# Nanobody substitutions against a KTSC domain-containing protein

The target is a KTSC domain-containing protein from Bacteroidota, and the sequence used here may be one domain of it. The site combines helix and loop residues, with several aromatic side chains alongside an arginine and a serine.

Target sequence: MQQFTQQQINEALAKIETLDHYTMCRYWRFAPAGTEIYFRNDLPTGEAFKNRLFNHFGGFTPEISKSIGWG

Starting nanobody: QGQLVESGGGLVQPGGSLRLSCADAGDDLSIYDTAWYRQAPGKERELVARIDPGGLTDYADFVKGRFTISRDNAKSTLYLQMNSLKPEDTAMYYCARLNPPPSRTFYWGQGTRVTVSA

Modelled complex:
């Protein structure tokens, strides 16, 4: 299990608040390298990412789905 | 924790149609990538069709326009409309939901049997 420092967690929480809708959908679909902290259910970053994507932005839209595709 | 339940399978003649349904009693399917897979005797499970939360679809080449995947978000139900059925479509058909990152593994239903025979 990859370990993250409290500073890394705090920086990720701040970063999440700057991510746009399209980027968050792309991260969700592809989980590209460097995004691991956003998908840790045992850290506050996992909940913060999901909350912004699904509650703040409302999840995927047809336009975003077509734009990012299946890969 | 949801449970996927497929229905709509059966025995049908070549050229016939069936509509498969998949409901999740305990979860909202609309937020997941969802799919239909099939497995014939002696073969590996293979993708038939998939649809994402935004409505983007993808079909296996063998479908060739004969099947249509759809989803009714209000009912949390996934469908597969199967037309122009052929004997080679005979298989167990499974509904699947893709777990989100980091696992990205499928959660499977029990399956519904489709038999296409004269």
């Amino acid at each position: 299990m990859q370990q993250f420092t409290q500073q890394q967690i705090n920086e990720a929480l701040a970063k999440i608040e700057t991510l746009d809708h399209y980027t968050m959908c792309r991260y969700w679909r592809f989980a590209p390298a460097g995004t691991e902290i956003y998908f840790r259910n045992d850290l506050p970053t996992g909940e913060a990412f999901k909350n912004r994507l699904f509650n703040h932005f409302g999840g995927f839209t047809p336009e975003i789905s077509k734009s990012i595709g299946w890969g | 924790q949801g449970q996927l339940v497929e229905s709509g399978g059966g025995l049908v003649q070549p050229g016939g149609s069936l509509r498969l349904s998949c409901a999740d009693a305990g979860d909202d399917l609309s937020i997941y990538d969802t799919a239909w897979y099939r497995q014939a005797p002696g073969k590996e499970r293979e993708l038939v069709a998939r649809i994402d939360p935004g409505g983007l679809t993808d079909y296996a080449d063998f479908v060739k326009g004969r099947f249509t995947i759809s989803r009714d978000n209000a009912k949390s139900t996934l469908y597969l409309q199967m037309n122009s059925l052929k004997p080679e479509d005979t298989a167990m058909y499974y509904c699947a939901r893709l777990n989100p990152p980091p696992s990205r593994t499928f959660y499977w239903g029990q399956g519904t049997r489709v038999t296409v025979s004269a």

Numbering is sequential along each chain and follows no antibody scheme. All structures and all changes in binding are computed, and none has been checked by experiment.

In the starting model, the binder's CDR1 and CDR2 meet target Arg29, Phe60, Ser65, Gly69 and Trp70, while CDR3 lies against target Trp28, Ala31 and Phe39. Each candidate is built on the best design so far, called the reference, and compared with it.

## CDR2 and the neighbouring loops

Ile51Leu/Asp52Tyr is predicted to bind far worse than the starting design. In the reference, binder Asp52 forms a salt bridge with target Arg29, hydrogen-bonds to target Ser65 and rests against target Trp70, which binder Ile51 only grazes. The candidate cannot be placed reliably on the target. Losing a small, charged side chain is a plausible cause, but this pair does not separate the two substitutions.

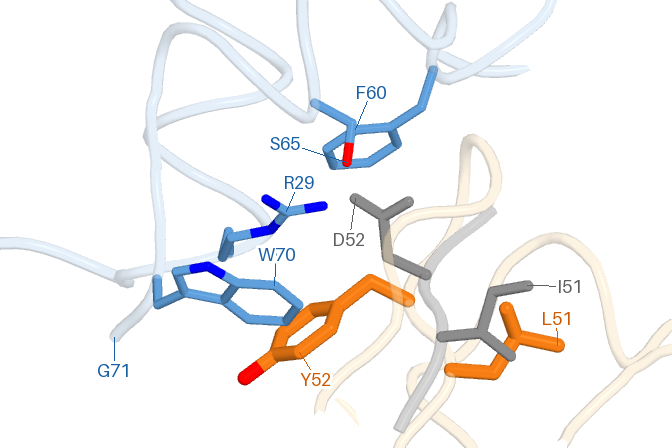
Ile51Leu/Asp52Tyr, with old side chains in gray, new ones in orange, and target Arg29, Phe60, Ser65 and Trp70 among the residues in blue. In every panel, a dashed line is a polar contact in that particular model; some don't hold up in repeat predictions, and the text doesn't count them.

Leu56Met leaves predicted binding about the same, and the reference stays. Methionine lies against target Ser65, Gly69 and Trp70 just as leucine does, so one hydrophobic side chain appears to stand in for the other.

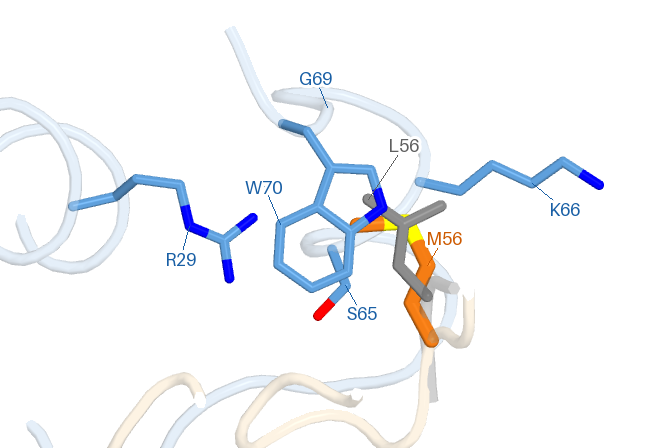
Leu56Met beside target Ser65, Lys66, Gly69 and Trp70.

With Ile31Met/Pro53Thr, the modelled interface deteriorates sharply. Binder Ile31 has no consistent target contact in the reference, whereas Pro53 sits against target Phe60. No dependable arrangement emerges for the candidate. Threonine may give up both a nonpolar contact and the loop shape imposed by proline, although a cost from Met31 cannot be excluded.

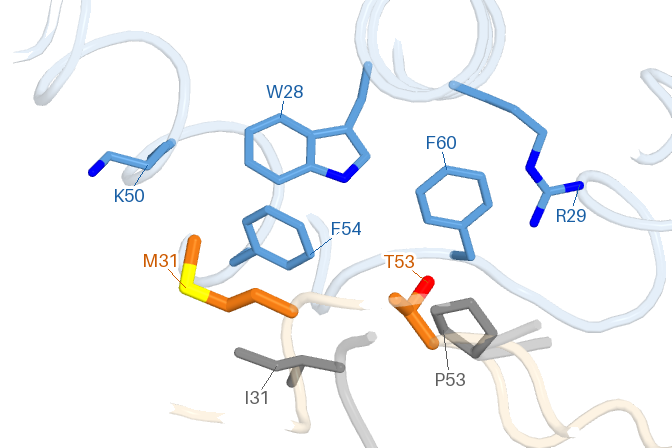
Ile31Met/Pro53Thr with target Trp28, Arg29, Phe54 and Phe60.

Arg50Gln/Pro53Val is far less likely to bind, by the model. It replaces the binder arginine that lies against target Trp70 and the proline that meets target Phe60, and its own contacts are too uncertain to read. Both candidates lacking Pro53 fare badly, which suggests that the ring matters, but each carries another substitution.

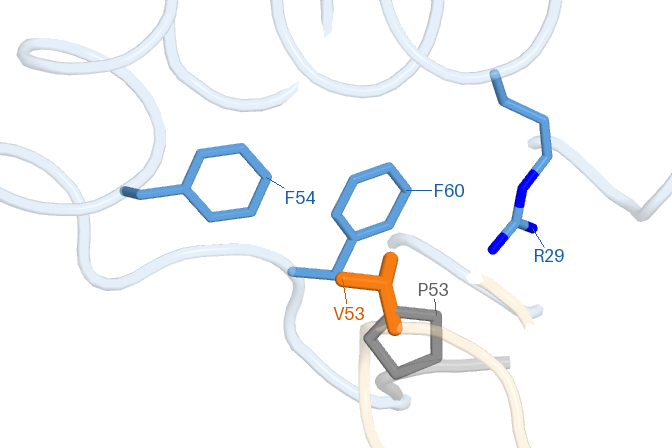
The Pro53Val substitution near target Arg29, Phe54 and Phe60.

For Arg50His/Pro100Leu, predicted binding is much weaker. In the reference, each replaced residue meets a tryptophan: binder Arg50 touches target Trp70, and binder Pro100 touches target Trp28. Arginine and proline both commonly sit well against aromatic rings, so either loss could be costly. The model finds no trustworthy placement that would help tell them apart.

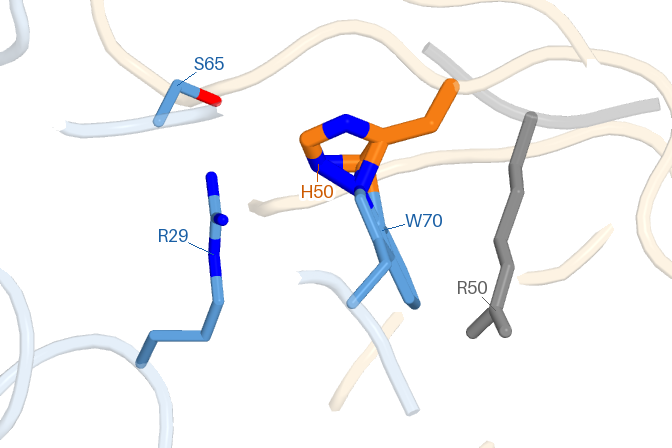
The Arg50His substitution with target Arg29, Ser65 and Trp70.

## Around target Arg29, Ser65 and Trp70

Asp33Asn is predicted to bind about as well as the reference and is not carried forward. The neutral amide keeps the contact with target Trp70 but loses the salt bridge to target Arg29, while binder Ile31 gains a backbone hydrogen bond to target Trp28. The charge at position 33 seems dispensable, though the new bond may offset its loss.

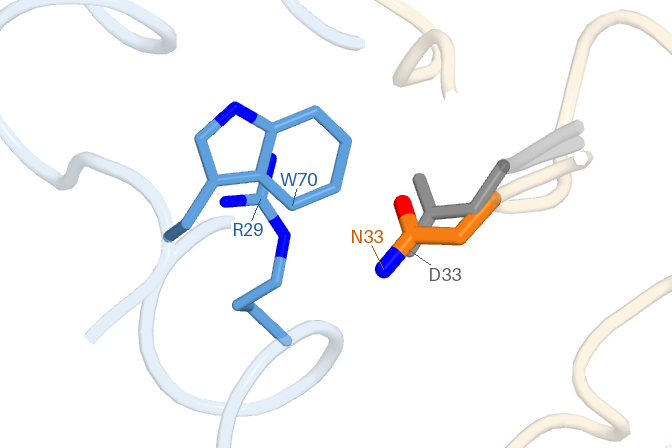
Asp33Asn next to target Arg29 and Trp70.

Thr57Val makes no appreciable difference to predicted binding, so the threonine stays. Both side chains only brush target Trp70. Exchanging a hydroxyl for a methyl group probably matters little at such a marginal contact.

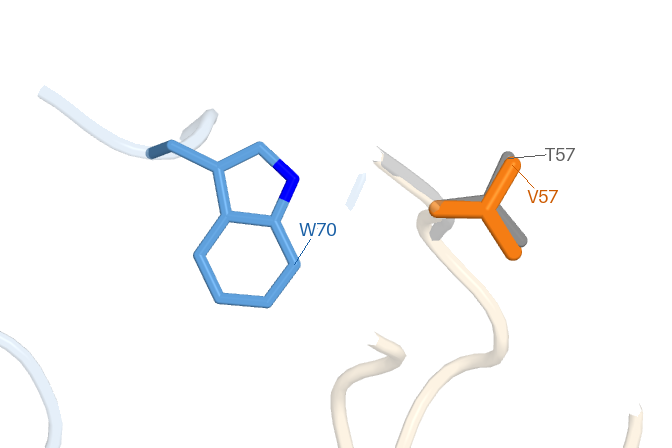
Thr57Val and target Trp70.

Leu56Ile is predicted to impair binding. The side chain keeps target Ser65 but trades target Gly69 and Trp70 for Pro62 and Lys66. Binder Gly54 also loses its backbone hydrogen bond to target Ser65, although Ile31 gains one to target Trp28. Branching next to the backbone may steer residue 56 away from the tryptophan and disturb the adjoining turn.

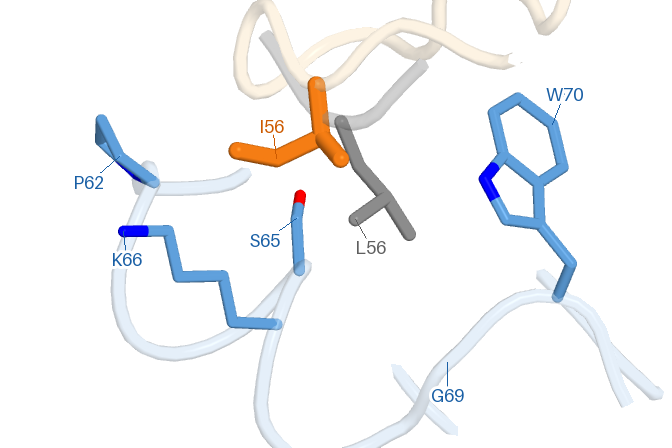
Leu56Ile among target Pro62, Ser65, Lys66, Gly69 and Trp70.

Leu56Val is also less likely to bind, by the model. Leucine reaches target Ser65, Gly69 and Trp70, whereas the valine candidate has no reliable placement from which to read contacts. Valine is shorter and shares isoleucine's early branch, so both results fit a preference for a side chain that extends before it widens.

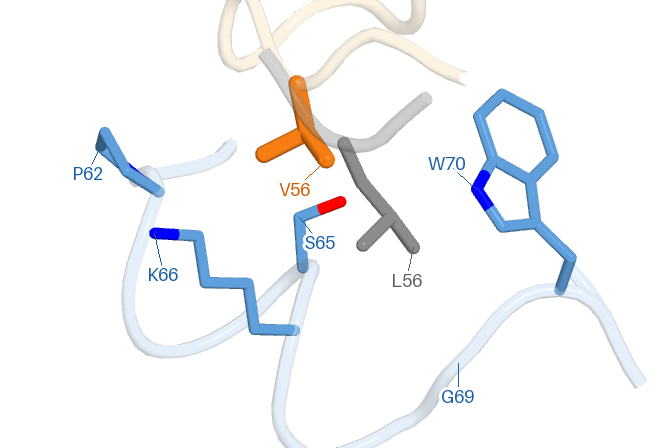
Leu56Val with target Pro62, Ser65, Lys66, Gly69 and Trp70.

With Asp52Leu, predicted binding is weaker. Leucine still touches target Arg29 and Trp70 but cannot make the salt bridge or the side-chain hydrogen bond to target Ser65. Binder Asp33 loses its contacts too, and Gly54 loses its backbone bond. New backbone hydrogen bonds, from binder Pro53 to target Arg29 and Ser65 and from Ile31 to target Trp28, apparently do not make up for the polar network around the aspartate.

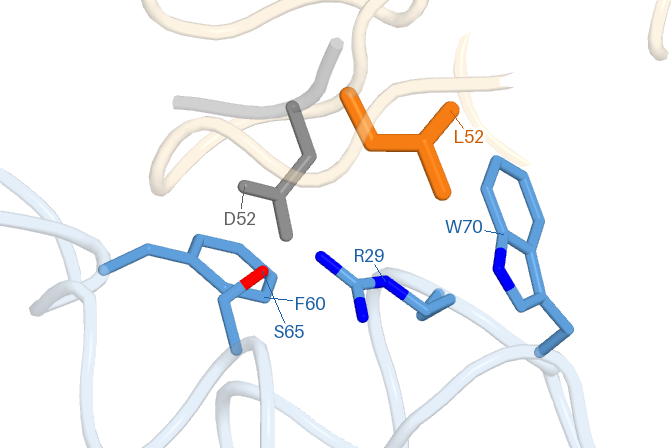
Asp52Leu amid target Arg29, Phe60, Ser65 and Trp70.

Asp33Ile is predicted to improve binding and becomes the reference. The salt bridge to target Arg29 gives way to a nonpolar contact with that residue, and contact with target Trp70 remains. Asparagine removes the same charge without benefit, so the gain probably comes from placing a hydrophobic side chain against the tryptophan ring and the arginine's carbon chain.

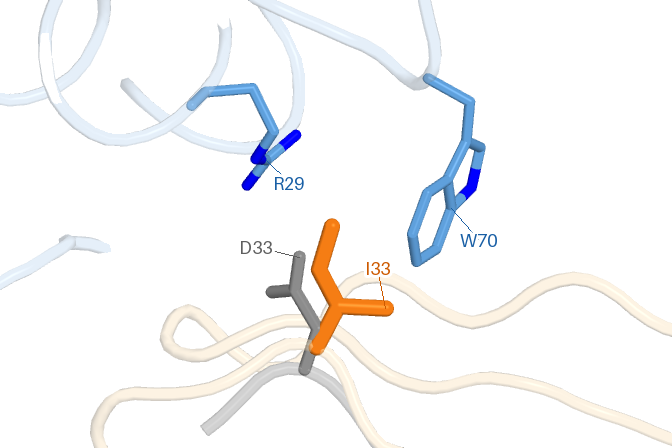
Asp33Ile next to target Arg29 and Trp70.

Leu56Met, now in the Ile33 background, is predicted to bind better and is carried forward. Leucine and methionine both touch target Ser65, Lys66, Gly69 and Trp70 here, so the contacts do not explain the gain. The same substitution is neutral with Asp33, which suggests that the fit of the flexible methionine depends on what else surrounds target Trp70.

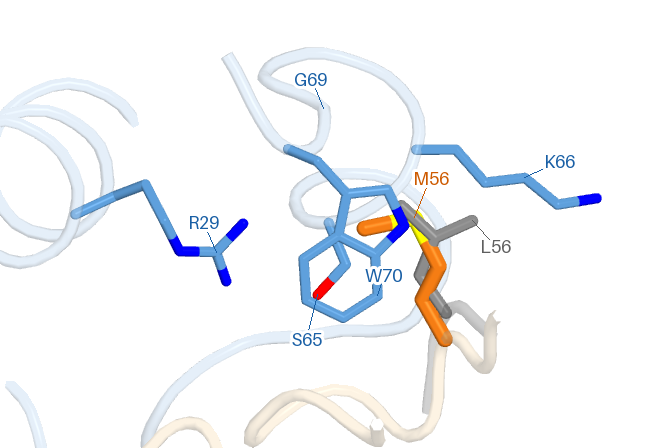
Leu56Met with target Arg29, Ser65, Lys66, Gly69 and Trp70.

## The CDR3 and CDR2 sides of the interface

With Ile51Thr/Pro101Gly, the modelled interface improves, and both substitutions join Ile33 and Met56 in the reference. Binder residue 51 only grazes target Trp70 before and after. Pro101 rests against target Trp28, Ala31 and Phe39, whereas Gly101 just skims the latter two, and binder Pro100 now reaches target Phe39. Glycine may let CDR3 settle differently, but neither substitution is tested alone, so the credit belongs to the pair.

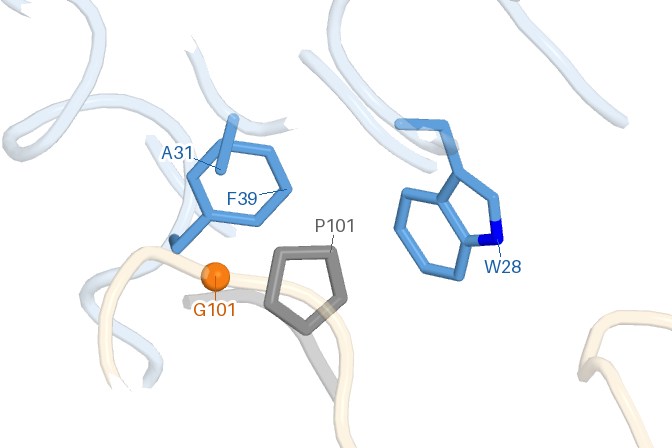
The Pro101Gly substitution beside target Trp28, Ala31 and Phe39.

Arg50Trp is predicted to bind far worse than this reference. Both side chains lie against target Trp70, so the contacts leave the large loss unexplained. Arginine may offer a favourable cation–π interaction, or the rigid indole may fit poorly. Either reading is compatible with the poor results of the earlier pairs containing Gln50 and His50.

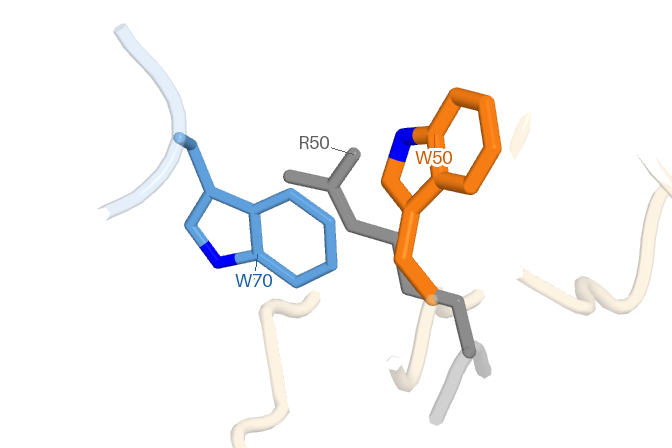
Arg50Trp and target Trp70.

Pro102Val weakens predicted binding. In the reference, binder Pro102 sits against target Phe39, but valine meets target Glu36 instead. A nonpolar side chain is probably less well matched to the charged glutamate than to the aromatic ring, and the loop may also miss proline's rigidity.

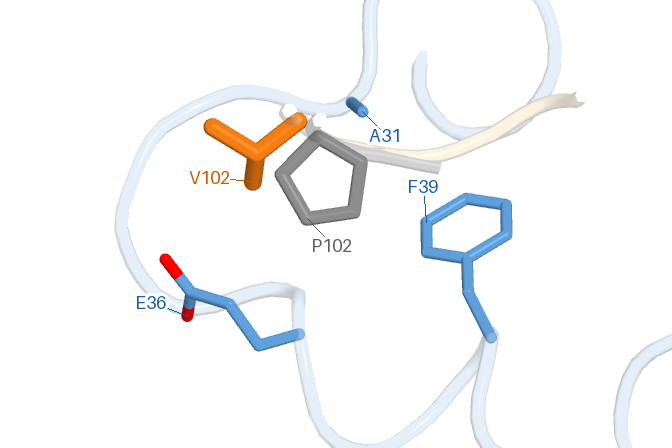
Pro102Val near target Ala31, Glu36 and Phe39.

Asp52Tyr, this time alone, is far less likely to bind, by the model. Tyrosine stays against target Arg29 and Trp70 but loses the salt bridge and the hydrogen bond to target Ser65. Binder Ile33 comes away from target Arg29 and Trp70, and binder Arg50 from Trp70. Binder Pro53 gains backbone hydrogen bonds to target Arg29 and Ser65, and Pro102 reaches target Glu36, without rescuing the candidate. Leucine and tyrosine both remove the carboxylate, and the larger ring may additionally crowd its neighbours off the target.

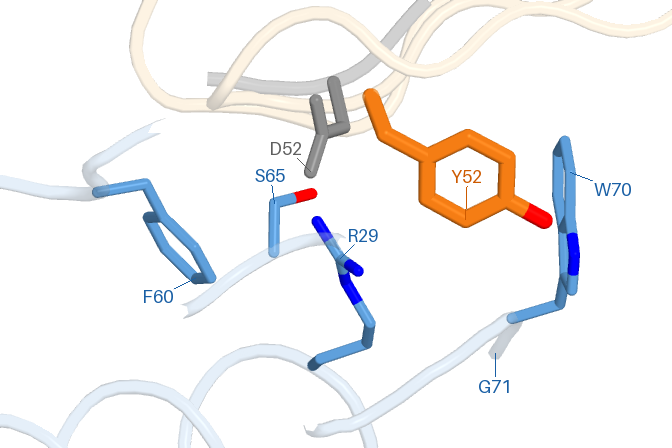
Asp52Tyr amid target Arg29, Phe60, Ser65 and Trp70.

## The whole interface

The best design overall carries Asp33Ile/Ile51Thr/Leu56Met/Pro101Gly. It is predicted to bind far better than the starting nanobody, and its interface is modelled with confidence.

Final nanobody: QGQLVESGGGLVQPGGSLRLSCADAGDDLSIYITAWYRQAPGKERELVARTDPGGMTDYADFVKGRFTISRDNAKSTLYLQMNSLKPEDTAMYYCARLNPGPSRTFYWGQGTRVTVSA

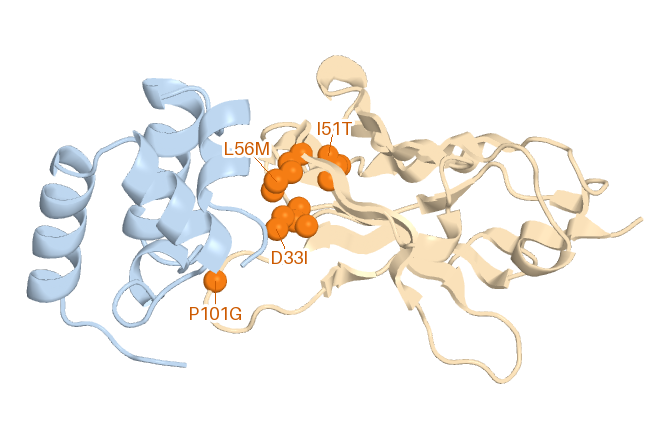
The final complex, with the target in pale blue, the binder in pale orange and the side chains that differ from the start as orange spheres.

The predictions favour a small polar anchor surrounded by largely nonpolar contacts. The anchor is binder Asp52, which pairs with target Arg29 and hydrogen-bonds to target Ser65, supported by the backbone of binder Gly54. Around target Trp70, which binder Asp58 also touches, they favour hydrophobic isoleucine at binder position 33, arginine at 50 and, once Ile33 is present, long, unbranched methionine at 56. Binder Pro53 against target Phe60 looks worth keeping, though the evidence comes only from paired substitutions.

On the CDR3 side, the favoured arrangement sets binder Pro100 against target Trp28 and Phe39, and Pro102 against Phe39. The glycine between them is supported only together with Thr51. Binder Ile31 and Tyr32 also meet target Trp28, and binder Arg104 hydrogen-bonds to the backbone of target Arg29, but no candidate isolates their contributions.

The predictions argue against leucine or tyrosine at binder position 52, β-branched side chains at 56, tryptophan at 50 and valine at 102. They also treat the starting salt bridges to target Arg29 differently: the one from Asp52 is best preserved, while the one from Asp33 is better exchanged for a hydrophobic contact.